The target was an RNA-binding protein from Thermococcus, with the sequence: MKYFVVVSYDDDAERKRVDYLLSKWAERADVEKPRGMTFIIETEQEKEFFEELFSRIEGNPSEKVRIYRVTEEWPELRERSATREYLLAEEEGFVRRFLAYLCSKLGGTFSPEEGTCEVYTRKGRGVIQFSLRGTSRGTVVRVTVSGYGEVVDYLLSRVDEELKPLAGDSYGTL

The starting binder was a nanobody of 113 residues: DVQLQASGGGSVQAGGSLRLSCVASQNGFGRYVMGWYRQVPGSQRERVALILLEVTFYAGSVEGRFTISRDNAKNSIYLQMNNLKPEDSAVYYCRATYGHIYWGQGTQVTVSS

The site lay mainly on two helical stretches of the target. One supplied the aromatic residues F94, F98 and Y101 along with R97, and was preceded by the acidic loop residues E90 and E91. The other supplied E162, K164, P165 and L166. The nanobody met the first stretch chiefly with its CDR2 loop and the second with CDR3. Residues are numbered sequentially along each chain, without an antibody numbering scheme. All structures and changes in binding described here came from computation, and none was checked by experiment.

The first variant combined L53G and T56I in CDR2. In the starting design, which served as the baseline, L53 rested against target Y101 and T56 made a backbone hydrogen bond to target R97. Predicted binding was essentially unchanged, and the baseline was kept. G53 had no lasting contact and I56 only grazed R97, which suggested that neither original interaction contributed much.

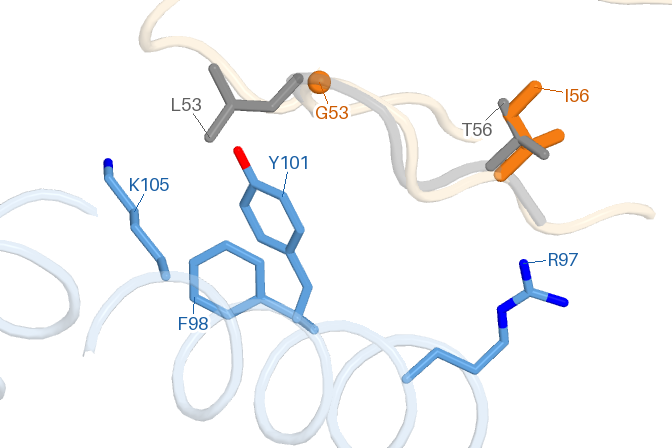
L53G and T56I near target R97, F98 and Y101, with old side chains in gray, new ones in orange and target residues in blue. The close-ups each come from a single predicted structure, whose polar contacts are dashed; the text counts only contacts that most of the models share.

L53D was paired with I101F, replacing the leucine on target Y101 and a CDR3 isoleucine that lay against target Y171 and L174. This variant came out behind in the prediction. It gave no reliable model of the complex, so its contacts could not be read. An aspartate near target E162 might have been repelled, although the larger side chain at binder position 101 could equally have been responsible.

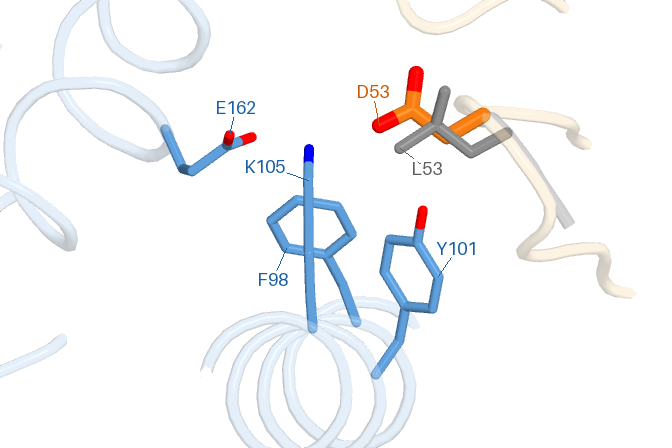
L53D beside target F98, Y101, K105 and E162.

The mutations V55I and Y102A altered a valine nestled among target F94, R97, F98 and Y101, and a CDR3 tyrosine with no persistent target contact. Together they were predicted to weaken binding, and the nanobody could not be placed with confidence. The space around V55 may have been too tight for an extra carbon, or binder Y102 may have helped to support its own loop.

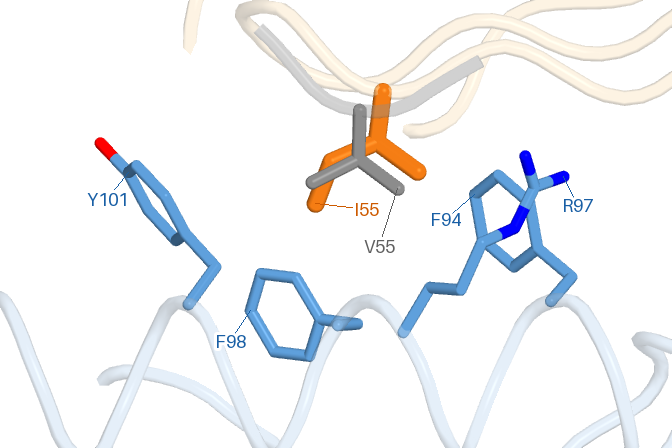
V55I among target F94, R97, F98 and Y101.

Another variant carried L53R and G99Y. The leucine had touched target Y101, while the CDR3 glycine had used its backbone to hydrogen-bond with target P165 and S170. The result was a large predicted gain, and this variant became the baseline. R53 still lay against Y101 and added a salt bridge to target E162. Y99 lost the bond to S170 but kept the one to the P165 backbone and also packed against that proline. Arginine can lay its long side chain along a ring and still reach an acid, and aromatic rings pair well with proline, so either mutation or both may have helped.

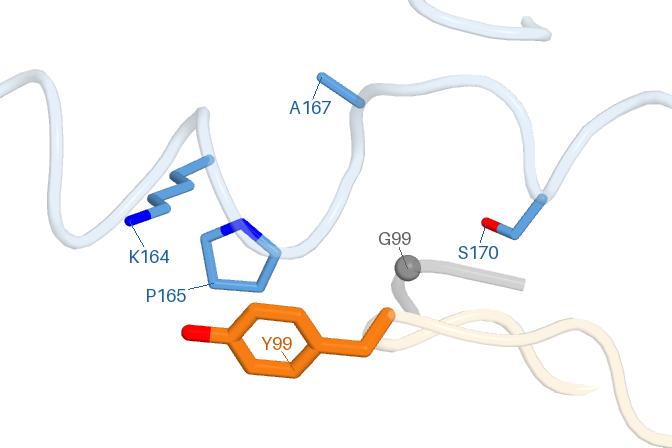
G99Y beside target K164, P165, A167 and S170.

On this background, V55K changed the valine surrounded by target F94, R97, F98 and Y101, and H100T changed a histidine that by then had no stable partner on the target. The variant was predicted to bind far more weakly, and no dependable arrangement of the complex emerged. The lysine was the likelier cause, since it would have brought a positive charge into an aromatic pocket next to R97, but it was not tested alone.

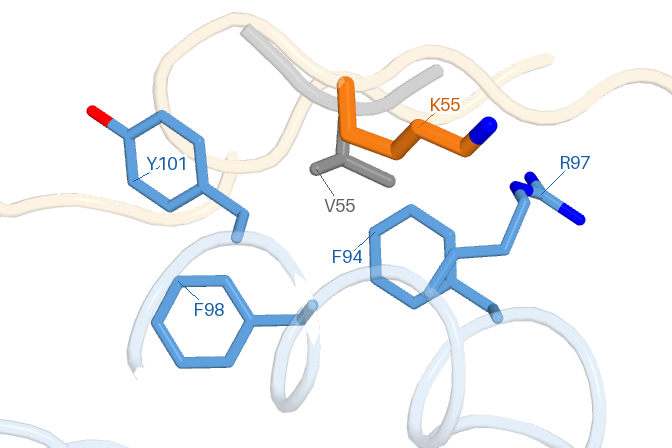
V55K, overlaid on the baseline pose, with target F94, R97, F98 and Y101.

T56W and Y99V replaced the threonine whose backbone bonded to target R97 and the tyrosine that held target P165. A large predicted loss followed, again without a trustworthy structure. Tryptophan may have been too bulky at position 56, and the short, branched valine may have been a poor substitute for a ring at position 99.

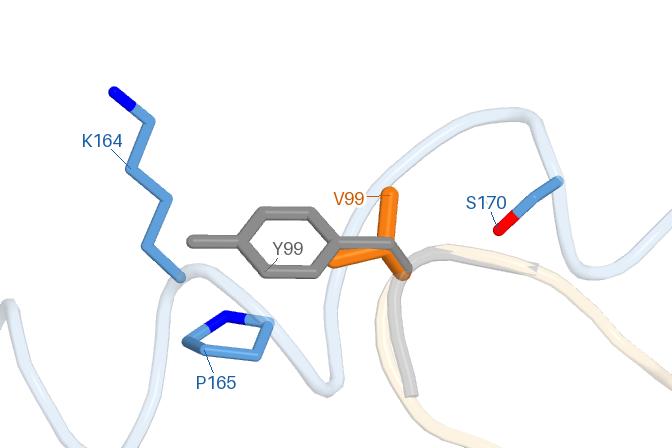
Y99V, overlaid on the baseline pose, with target K164, P165 and S170.

The next pair was F57D and T97A. Binder F57 had leaned on target E91 and F94, whereas T97 in CDR3 had only brushed target L166. These mutations were predicted to strengthen binding and were carried forward. D57 stayed in contact with F94 and formed a salt bridge with target R97, at the price of sitting near the like charge of E91. Because A97 remained as marginal as the threonine, the salt bridge offered the simplest explanation, though the two effects were not separated.

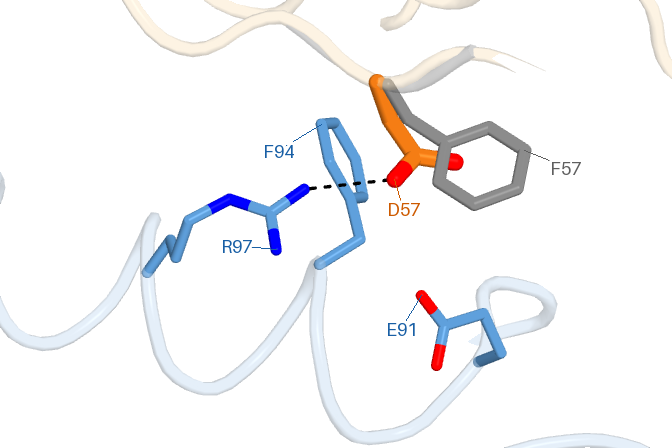
F57D with target E91, F94 and R97.

T56S shortened the binder residue bonded to target R97, and Y98G removed a CDR3 ring that lay on target P165. The prediction showed little difference, so neither was adopted. S56 preserved the backbone hydrogen bond, while G98 made only glancing contact with target residues 165 to 168. Binder Y99 lost its packing on P165, but V33 gained contact with target F94 and R53 with target F98. Gains on one helix may have offset losses on the other.

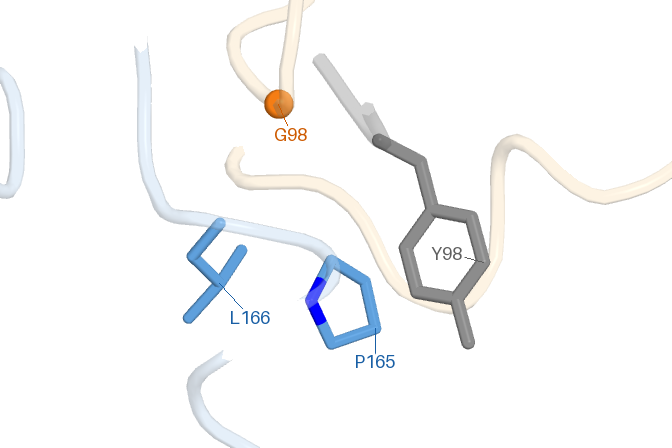
Y98G next to target P165 and L166.

Two CDR2 leucines were changed in L50M and L52A. L50 had touched target F94, and L52 had spanned target F94, F98 and L166. The pair was predicted to diminish binding. M50 reached target E90 as well as F94, and A52 retained both phenylalanines but lost L166. New contacts elsewhere, including a hydrogen bond from binder H100 to target D169, did not make up the difference. Alanine plausibly left the hydrophobic space between the helices underfilled.

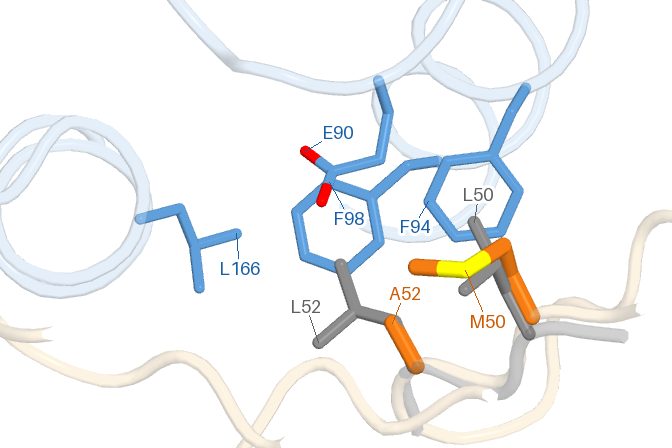
L52A and L50M against target E90, F94, F98 and L166.

Y98R and Y99V exchanged neighboring CDR3 tyrosines. In the baseline both lay against target P165, and Y99 also touched target K164 and bonded to the proline's backbone. This variant came out behind in the prediction. R98 hydrogen-bonded to the P165 backbone and contacted target L166, but V99 lost the tyrosine's interactions and merely skimmed target residues 166 to 168. Both variants containing Y99V had thus fallen back, which cast suspicion on the valine without isolating it.

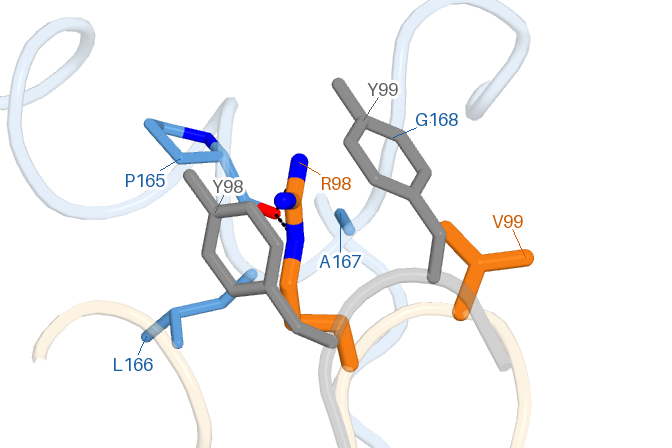
Y99V and Y98R near target P165, L166, A167 and G168, with the earlier binder overlaid on the new pose.

V33L and A97L enlarged two small side chains, a CDR1 valine that contacted target E90 and an alanine that scarcely reached target L166. The variant was predicted to bind more tightly and became the new baseline. L33 touched target F94 in addition to E90, and L97 settled against L166. Each leucine appeared to close a gap over hydrophobic target surface, although their separate shares were unknown.

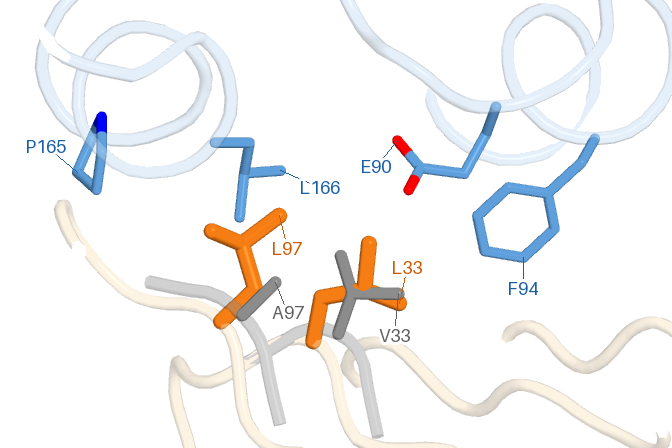
V33L and A97L with target E90, F94, P165 and L166.

Asparagine was then introduced twice, as L52N and E54N. The leucine had bridged target F94, F98 and L166, and the glutamate had rested on target Y101. The predicted loss was large. N52 kept only F98, and N54 hardly met Y101. Hydrogen bonds appeared from binder R53 to target Y101 and from binder H100 to target D169, but they did not compensate. A polar amide in a nonpolar hollow gives up water for little return, which probably explained part of the loss.

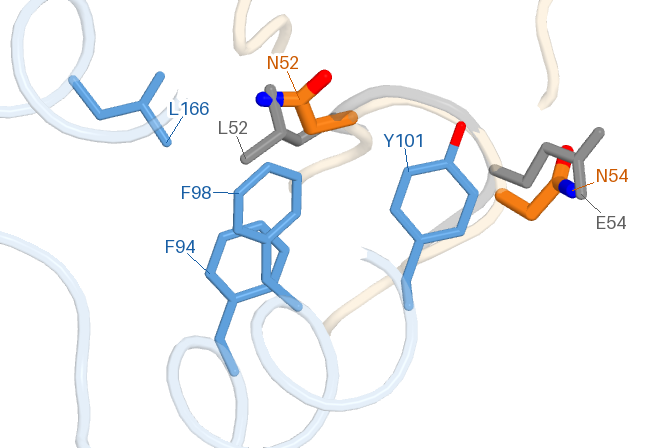
L52N and E54N with target F94, F98, Y101 and L166.

L33P and T56N altered the leucine lying on target E90 and F94 and the threonine bonded to target R97. They were predicted to weaken binding greatly, and the model did not settle on a credible pose. Proline restricts the backbone and lacks an amide hydrogen, so it may have distorted CDR1, but no contacts were available to support this idea.

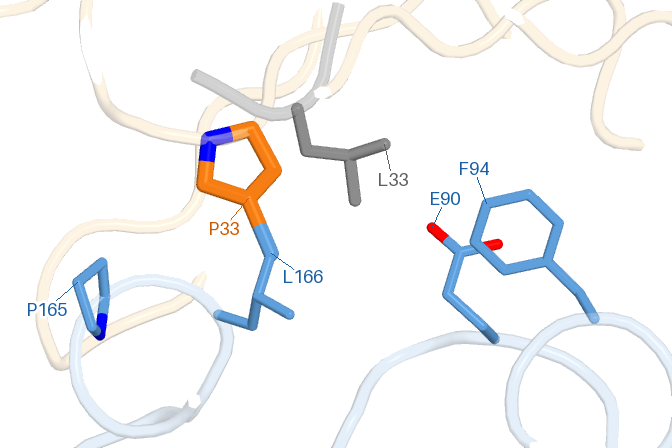
L33P near target E90, F94, P165 and L166.

L50V and L52V trimmed the two CDR2 leucines that shared target F94, with L52 also touching target F98 and L166. The variant came out about level in the prediction, and the leucines were retained. Both valines contacted F94, and V52 kept F98 but not L166. Binder L33 lost F94, while framework residue R47 gained a salt bridge to target E90. Contact between position 52 and L166 was apparently dispensable here, perhaps because binder L97 covered that residue or the salt bridge compensated.

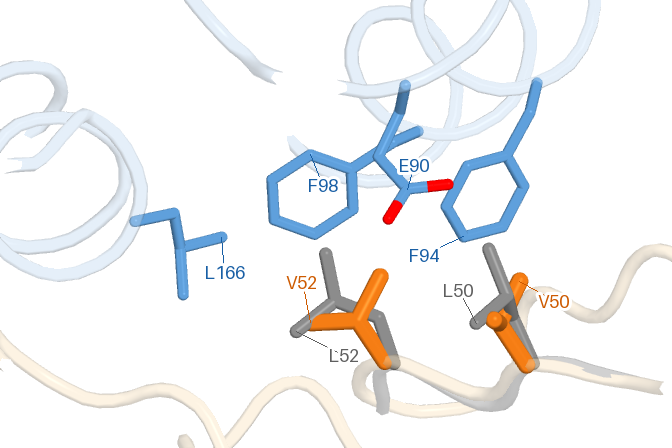
L52V and L50V against target E90, F94, F98 and L166.

In L52Y and Y99E, the residues replaced were the leucine among target F94, F98 and L166 and the tyrosine on target K164 and P165. This variant came out far behind in the prediction. Y52 held F98 and L166 and hydrogen-bonded to target E162, but lost F94. E99 maintained both the packing and the backbone bond with P165, yet lost K164 despite its complementary charge. The tyrosine may have fitted the hollow poorly, and glutamate may have been unwelcome near target E162 and D169.

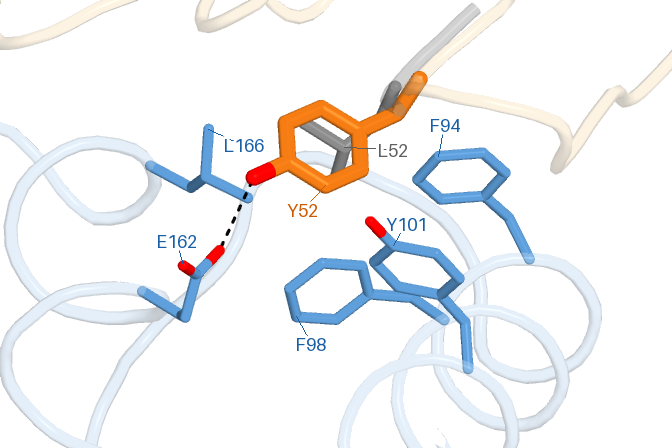
L52Y among target F94, F98, Y101, E162 and L166.

L52V was also combined with D57V, changing the same bridging leucine and the aspartate that touched target F94 and paired with target R97. The combination was predicted to diminish binding. As before, V52 lost target L166 and binder L33 lost F94. V57 stayed on F94 but could form no salt bridge. Since L52V had been tolerated alongside L50V, the comparison pointed to position 57, where attraction to R97 seemed to outweigh repulsion from target E91.

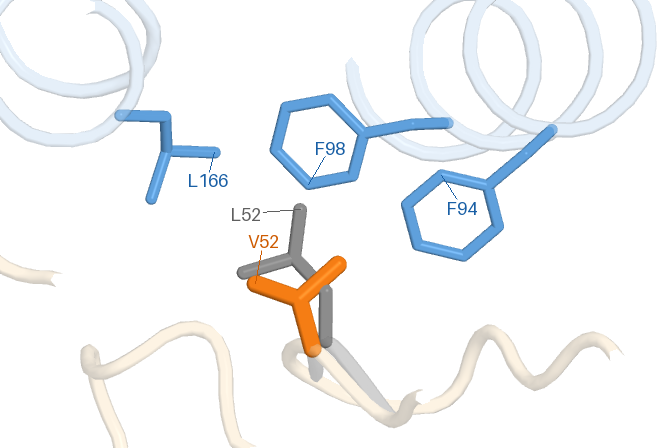
L52V with target F94, F98 and L166.

The best design overall carried V33L, L53R, F57D, T97L (by way of alanine) and G99Y, giving the sequence: DVQLQASGGGSVQAGGSLRLSCVASQNGFGRYLMGWYRQVPGSQRERVALILREVTDYAGSVEGRFTISRDNAKNSIYLQMNNLKPEDSAVYYCRALYYHIYWGQGTQVTVSS

It was predicted to bind far more tightly than the starting nanobody, with moderate confidence in the modelled interface.

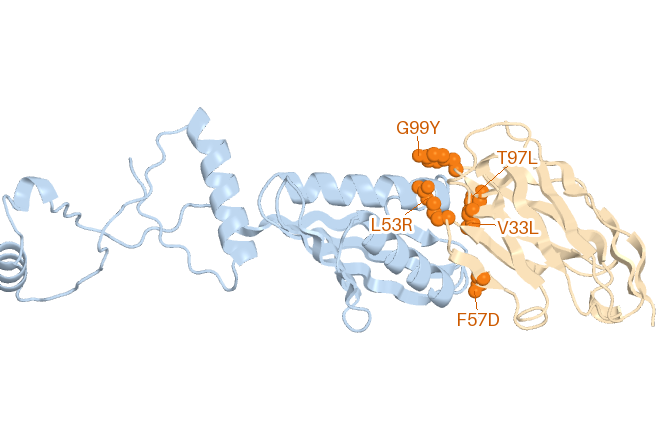
The final complex, with the target in pale blue, the binder in pale orange and side chains that differ from the start as orange spheres.

Taken together, the predictions favored a hydrophobic center over target F94, F98 and L166, flanked by matched charges. The center was formed by binder V55 and leucines at 33, 50, 52 and 97, with valines tolerated as a pair at 50 and 52. Around it, binder R53 paired with target E162, D57 with target R97, and the unchanged R95 with target E90. Tyrosine was favored at binder position 99, against target K164 and P165, whereas the ring at 98 could be spared and position 56, which bonded through its backbone, accepted serine or isoleucine.

The predictions disfavored variants with alanine, asparagine or tyrosine at binder position 52, isoleucine or lysine at 55, aspartate at 53, valine at 57, proline at 33, tryptophan or asparagine at 56, and valine or glutamate at 99. Because every variant carried two mutations, these preferences remained inferences. Their common theme was to fill the space between the target helices with aliphatic side chains of fitting size, and to place charges at the rim where an opposite charge lay within reach.